Side-chain swaps in a minibinder against a Catalinimonas DUF2459 protein

The target was a DUF2459 domain-containing protein from Catalinimonas.

Target sequence: MSANAQDQQIYVVSQGWHSGLVVPSSCIADSLWPEKHDYSEYEHIQIGWGDKDFYQNPGFSIWYGAKAVLWPTKSALQVLGLHQLSNLQYYANETVLLQASQAQYTSLCKFLLTQFQQNDSARFIPLKEGLYQNSHFFLGEQSYYFPKNSNVWTASALKHAGFDLTPIWYQSQRSLLKRMKKEGKLVYSKKE

Starting binder sequence: QDQEANGVLQRPISDDRFLLDFEDGSFAVVTLSHLKKGVVEVKANGNRYLVYLEDDEFRAIKL

Predicted starting complex, target first:
């Protein structure tokens, strides 16, 4: 197999005030609750991270944001199945394509696995259905607290994929996507 | 021709959580306190493993 065939494409996406990662489903699909929903059926998945209550209840962000500043809260990860990458142009404000070596991709996938809590059977702990078709929330391992928000988390994941970032600097999705355009290529922008 | 336990390379994530690397290049996260209660089945790269503790070390059997 050639060296070029071993490079892995990953994506960083922005959506509203949040950001997320898009990776091949094989990255974590085997841990994702195969009895209820088989995420291996999708070529790709999108993963986002946030406060357990805030992330599941958009539209009341000031209240949940103030709560998260006052003390640590539980986190959640939303996993969204993508049958086609081109569907990102309908969901994401911007999508930046990144190239990762297999070692960098493996490091990212290992990091992502560590972010989910597990039950006694080593399965991720499902919460409720996600905000989109083919999506679900899972209980996160890390606490959610200011200044660690969803964008800082996404930057941390990219740092584990080998990108040279200082995650705390990326408090907004705009700042993160601007930085990642230096590393990769903008492939989708939301159509007006 | 049954295979015995596969080699498991382990790295701590925290006091209670460990990243395991299996011989086929796949990996999984396990929780030590759960393994102290019994054997856990994990799935990694389409393969199924039984993970358990033997003499306070992680062991795995590919199913």
């Amino acid at each position: 197999m050639s060296a070029n065939a071993q490079d892995q494409q990953i994506y960083v996406v922005s959506q509203g005030w949040h950001s997320g990662l898009v990776v091949p489903s094989s990255c974590i699909a085997d841990s994702l609750w195969p009895e209820k929903h088989d995420y291996s059926e999708y070529e790709h998945i999108q993963i986002g991270w946030g406060d357990k209550d805030f992330y599941q209840n958009p539209g009341f962000s000031i209240w949940y944001g103030a709560k998260a500043v006052l003390w640590p809260t539980k986190s959640a990860l939303q996993v969204l199945g993508l049958h086609q990458l081109s569907n990102l142009q309908y969901y994401a404000n911007e999508t930046v394509l990144l190239q990762a070596s297999q070692a960098q991709y493996t490091s990212l996938c290992k990091f992502l696995l560590t972010q989910f809590q597990q039950n006694d059977s080593a399965r991720f702990i499902p919460l409720k259905e996600g905000l989109y078709q083919n999506s679900h929330f899972f209980l996160g391992e890390q606490s959610y607290y200011f200044p660690k928000n969803s964008n800082v988390w996404t930057a941390s994941a990219l740092k584990h994929a080998g990108f040279d970032l200082t995650p705390i600097w990326y408090q907004s999705q705009r700042s993160l996507l601007k930085r990642m355009k230096k590393e990769g290529k903008l492939v989708y922008s939301k159509k007006e | 021709q049954d295979q015995e336990a596969n080699g498991v390379l382990q790295r701590p994530i925290s006091d209670d959580r460990f990243l395991l690397d299996f011989e086929d290049g796949s990996f999984a996260v396990v929780t030590l306190s759960h393994l102290k209660k019994g054997v856990v089945e994990v799935k990694a790269n389409g393969n199924r493993y039984l993970v358990y503790l033997e003499d306070d070390e992680f062991r795995a059997i590919k199913l």

All structures and binding effects here were computed, not measured, and may be mistaken.

The first step paired Val40Thr with Ala44Phe on the binder's fifth strand. Val40 rested against target Ser121 and Ala122, while Ala44 grazed target Asp30. The variant was expected to be a much weaker binder, leaving the starting design as the incumbent. No reliable complex emerged. A hydroxyl in place of a packed methyl, or a ring with too little room, could have been responsible.

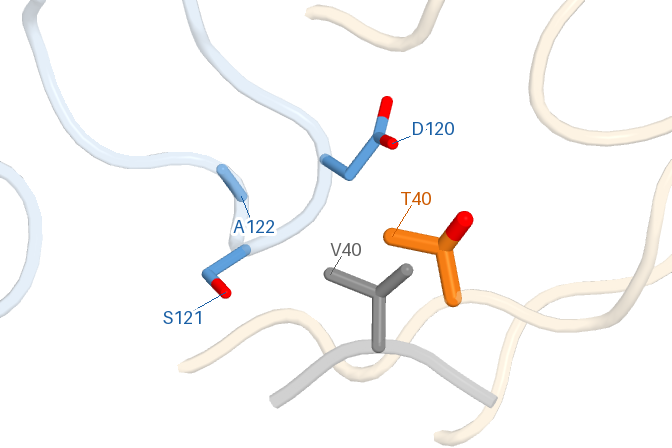
Val40Thr beside target Asp120, Ser121 and Ala122, with the old side chain gray, the new one orange and target residues blue. Each close-up shows one of several predicted models, with close polar atoms joined by dashes; the discussion ignores those that don't recur across predictions.

Next came Arg11Asp and Phe27Leu. Binder Arg11, on the second strand, lay near the similarly charged target Lys110, and Phe27, on the fourth, covered the target's helical residues Thr106, Cys109, Lys110 and Leu113. Predicted binding fell sharply, and both swaps were dropped. The binder could not be placed with confidence. Aspartate should complement a lysine, which cast suspicion on losing the broad aromatic ring, but neither swap was tested alone.

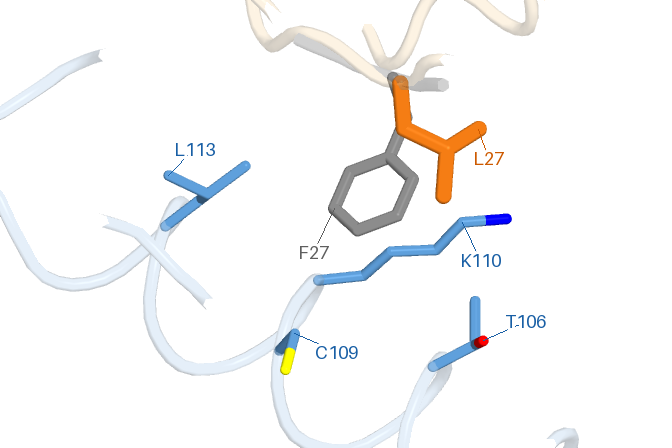
Phe27Leu, overlaid on the earlier pose, with target Thr106, Cys109, Lys110 and Leu113.

Leu19Met changed a third-strand residue that leaned on target Lys110. This design was expected to be a stronger binder and became the incumbent. Met19 touched the same lysine, so no new partner explained the gain. Its flexible, unbranched chain may have fitted better along the lysine's hydrocarbon stem.

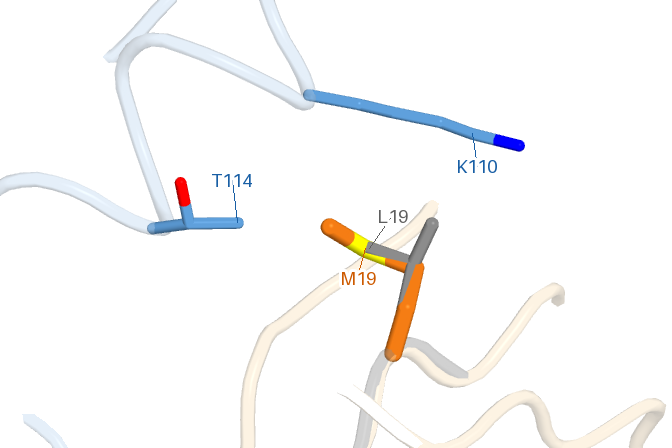
Leu19Met with target Lys110 and Thr114.

His34Arg and Lys43Ala followed. From the binder's helix, His34 lay against target Asn119 and Asp120 and hydrogen-bonded to both, reaching Asn119 through its backbone. Fifth-strand Lys43 made a salt bridge with target Asp30. A far weaker binder was predicted, and the incumbent stood. With no dependable pose, I could only infer that disturbing one or both sets of polar contacts was costly.

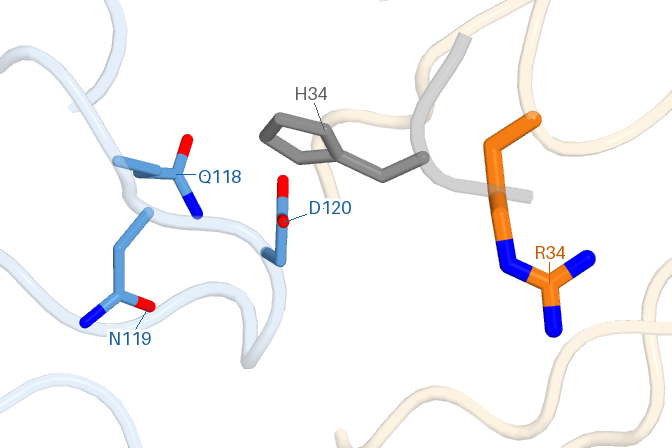
His34Arg near target Gln118, Asn119 and Asp120.

The fifth step made Lys43Ser alone, replacing the lysine that packed against and paired with target Asp30. The result was expected to bind much more weakly and was set aside. Ser43 only brushed target Ala29 and Ser31, so in this background the lost salt bridge apparently went uncompensated.

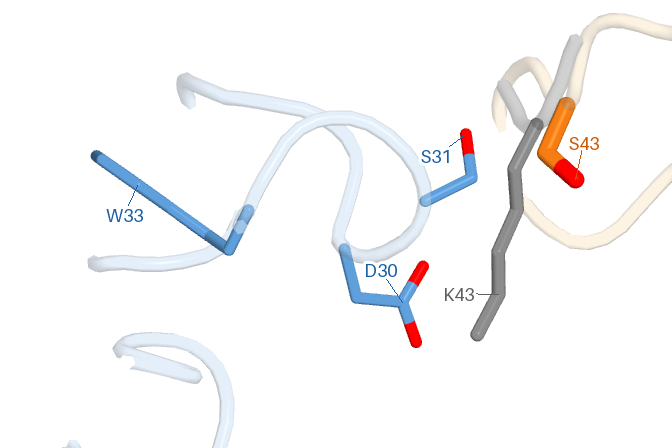
Lys43Ser with target Asp30, Ser31 and Trp33.

Ile13Val shortened a binder loop residue lying on target Thr114, while Val42Ile enlarged a fifth-strand residue just reaching target Ala122. Together they gave what was expected to be a stronger binder, and both were carried forward. Each kept its predecessor's contact, and binder Val29 stopped packing against target Gln118. These contacts did not explain the improvement or show which swap supplied it.

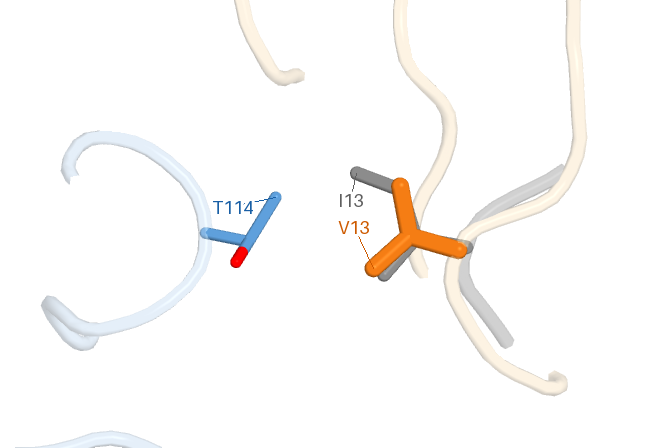
Ile13Val beside target Thr114.

Met19Asp then replaced the methionine lying along target Lys110. The prediction was for much weaker binding, so methionine stayed. No trustworthy pose was found. Despite the neighbouring positive charge, this position probably needed nonpolar packing, which a short carboxylate that is costly to strip of water could not provide.

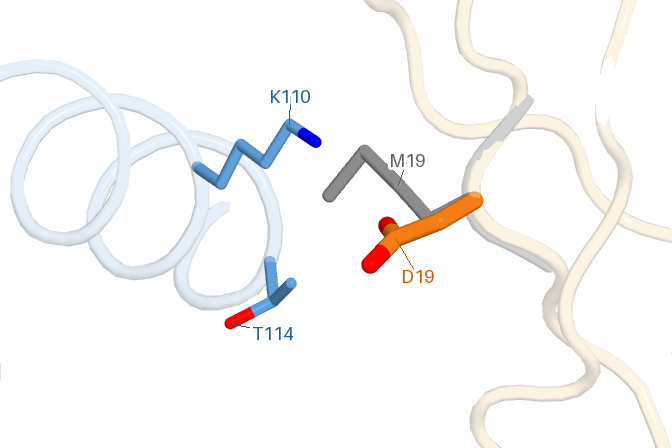
Met19Asp, superimposed on the earlier pose, with target Lys110 and Thr114.

The eighth step combined Val29Ile and His34Asp. Fourth-strand Val29 touched target Leu113 and Thr114 and made a backbone hydrogen bond to Gln118, while His34 held target Asn119 and Asp120. This variant was expected to be a far weaker binder and was discarded. Ile29 kept valine's contacts and added packing on Gln118, but Asp34 lost histidine's hydrogen bonds and sat against Asp120, suggesting charge repulsion. Binder Phe27, Thr31 and Lys43 also lost contacts with target Thr106, Gln118 and Asp30, respectively.

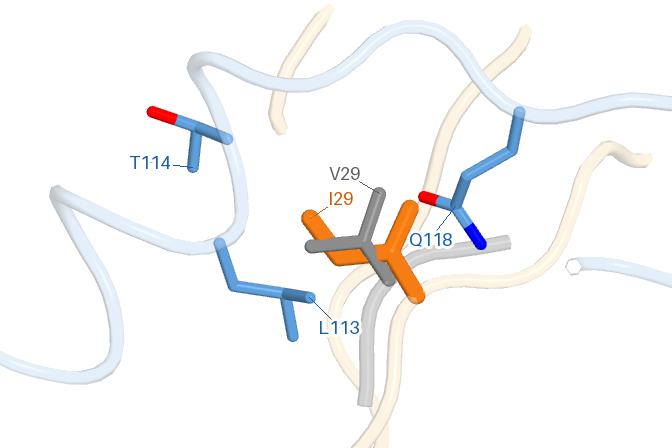
Val29Ile with target Leu113, Thr114 and Gln118.

Glu41Gln and Ala44Trp altered two fifth-strand residues that skimmed target Ser121 and Asp30, respectively. Expected binding dropped steeply, and neither was kept. The complex could not be modelled reliably. Tryptophan was the more drastic change and may have crowded the target loop, though the lost charge could also have mattered.

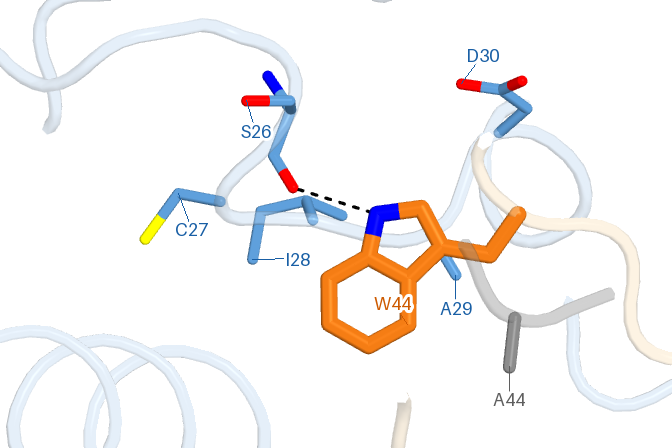
Ala44Trp beside the target stretch from Ser26 to Asp30.

Arg11Leu removed the binder's positive charge near target Lys110. The design was expected to be a much weaker binder, and the incumbent held. It had no convincing pose. Relieving the apparent repulsion was evidently not enough, and a long, basic side chain may have served the binder's own surface or fold.

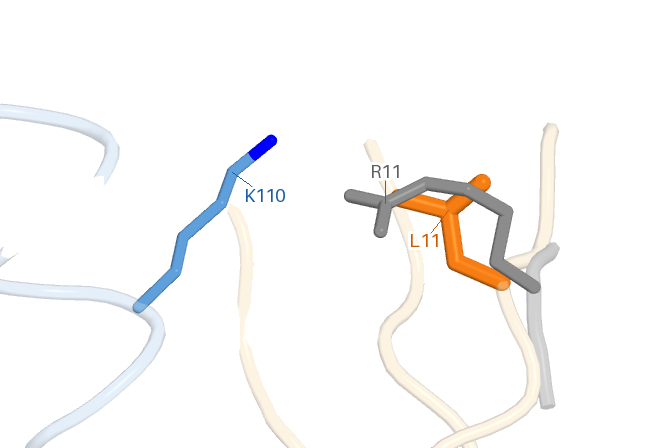
Arg11Leu, placed on the earlier pose, near target Lys110.

The eleventh step introduced Glu41Met and Lys43Ile, where glutamate had grazed target Ser121 and lysine had rested on target Asp30. Predicted binding was about the same, so the pair was not adopted. Met41 lightly touched target Ser31, while Ile43 packed against it and formed backbone-to-backbone hydrogen bonds with Asp30 and Ser31. Elsewhere, binder Arg17 gained a hydrogen bond to target Gln118 as Thr31 lost one, and binder Asn45 lost its bond to Asp30. The gains and losses seemed to cancel.

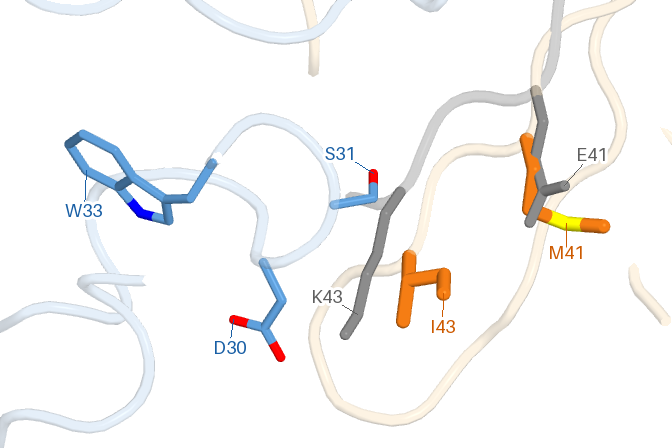
Lys43Ile and Glu41Met with target Asp30, Ser31 and Trp33.

Ala44Leu enlarged the alanine at the edge of target Asp30. A weaker binder was expected, and alanine was retained. Leu44 scarcely reached target Ala29. Binder Arg17 and Lys43 gained hydrogen bonds, but Thr31 lost one, and packing against target Thr114 and Asp30 was reduced. The added bulk seemed to shift the interface while contributing little of its own.

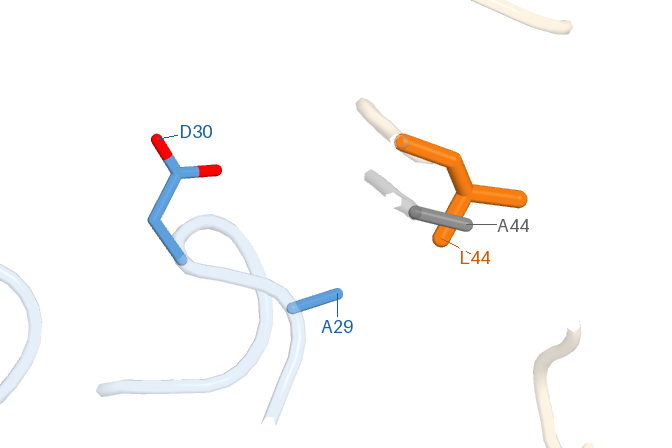
Ala44Leu near target Ala29 and Asp30.

Glu41Asp shortened the acid that skimmed target Ser121. This variant was expected to bind about as well as the incumbent, which stayed. Asp41 just reached target Ser31, and binder Lys43 traded packing on target Asp30 for a backbone hydrogen bond, among other exchanges. Position 41 probably contributed little directly.

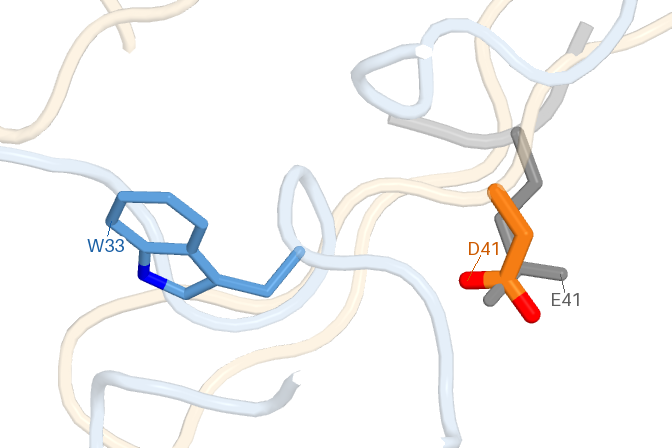
Glu41Asp with target Trp33.

Val29Ser and Val30Tyr changed neighbours on the fourth strand. Val29 sat on target Leu113 and Thr114 and bonded through its backbone to Gln118, which Val30 only brushed. The pair was predicted to weaken binding greatly and was rejected. No credible complex was obtained. Serine may have given up needed nonpolar contact, or tyrosine may have been too large.

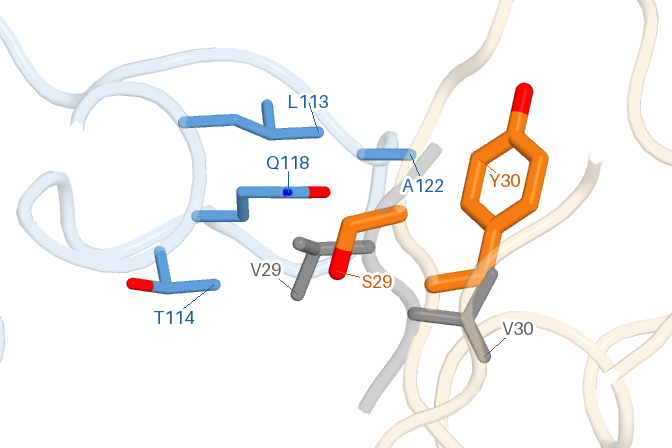
Val29Ser and Val30Tyr with target Leu113, Thr114, Gln118 and Ala122.

The fifteenth step joined Arg11Lys to Lys43Ser. Arg11 still lay near target Lys110, and Lys43 against target Asp30. The combination was expected to be a stronger binder and took over as incumbent. Lys11 made no persistent target contact, while Ser43 paired its backbone with those of target Asp30 and Ser31. Binder Arg17 and Val29 gained contacts with target Gln118, and Ala44 settled onto target Ala29. In exchange, binder Val29 left target Thr114, and binder Thr31 and Asn45 lost their hydrogen bonds to the target.

Lys43Ser had fared badly alone, but that was before the swaps at positions 11, 13 and 42, so its effect apparently depended on context. Similar backbone pairing had brought no net gain with Ile43. Lys11 may have helped by keeping a positive charge while staying clear of target Lys110, although no variant isolated it.

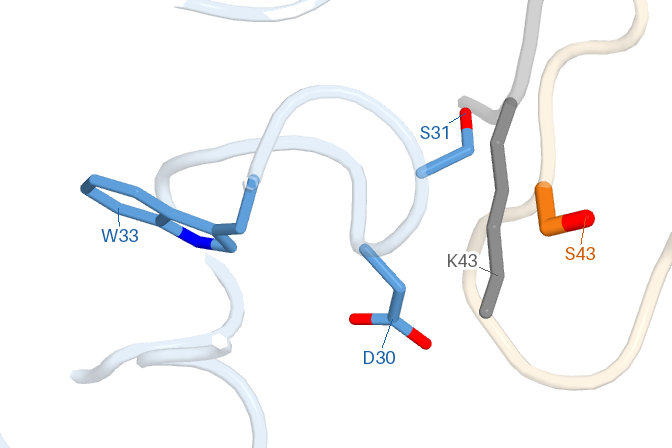
Lys43Ser beside target Asp30, Ser31 and Trp33.

Met19Trp and Val29Ala came next. Met19 by then touched target Lys110 and Leu113, and Val29 touched target Leu113 and Gln118. Modelled binding was far weaker, so the incumbent remained. The variant had no reliable placement. An oversized ring, a cavity left by alanine, or both could have spoiled the packing around Leu113.

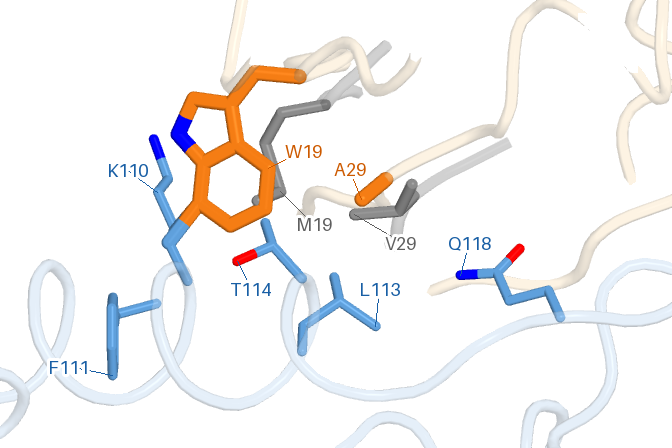
Met19Trp and Val29Ala with target Lys110, Phe111, Leu113, Thr114 and Gln118.

Glu41Tyr was then tried with Ile42Val. Glu41 grazed target Ser31, and Ile42 lightly touched target Ala29, Ser31, Leu32 and Ala122. The design was expected to be a much weaker binder, and neither swap was taken. Its pose was uncertain, and such light contacts did not readily explain the loss. Valine had been tolerated in earlier designs, which pointed tentatively to tyrosine's bulk.

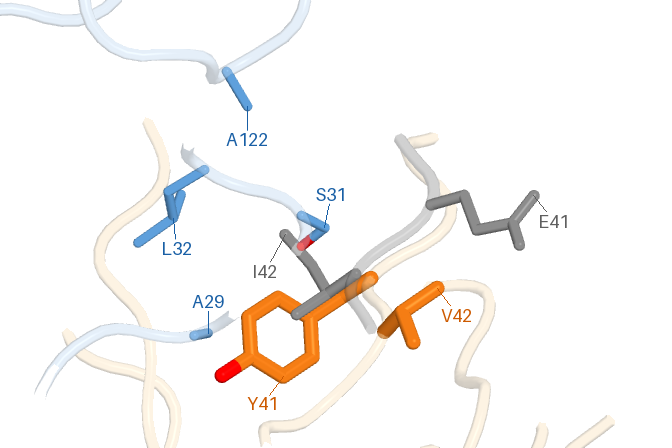
Ile42Val and Glu41Tyr with target Ala29, Ser31, Leu32 and Ala122.

The best design overall came from the fifteenth step and carried Arg11Lys, Ile13Val, Leu19Met, Val42Ile and Lys43Ser. It was expected to be a far stronger binder than the starting design, and its interface was predicted with confidence.

Final binder sequence: QDQEANGVLQKPVSDDRFMLDFEDGSFAVVTLSHLKKGVVEISANGNRYLVYLEDDEFRAIKL

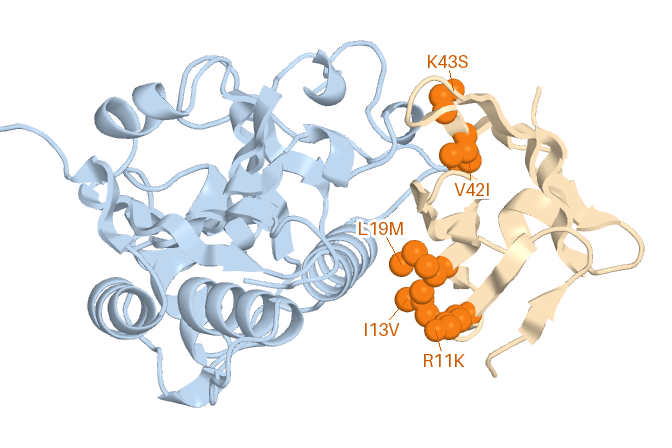
The whole final complex, with the target pale blue, the binder pale orange and side chains that differ from the start as orange spheres.

Taken together, the predictions favored a closely fitted nonpolar patch against the target helix from Thr106 to Thr114, supplied by the binder's aromatic Phe27, flexible Met19 and compact Val13 and Val29. Polar contacts surrounded it. Binder Asp21 paired with target Lys110, binder Arg17 paired with target Glu141 and bonded to Gln118 and the backbone of Thr114 and Phe116, and binder His34 bonded to target Asn119 and Asp120. On the fifth strand, the favored arrangement had Val40 against target Ser121, isoleucine at 42, a small Ala44, and backbone pairing from position 43 to target Asp30 and Ser31, with serine succeeding there only in the later background. Position 11 fared best with a basic residue, and position 41 accepted either acid.

The predictions argued most directly against aspartate at binder position 19 and leucine at 11 or 44. Less certainly, because those swaps came in pairs, they also argued against shrinking Phe27 or Val29, replacing His34 with a charged residue, making Val40 polar, or adding large rings at 19, 30, 41 or 44.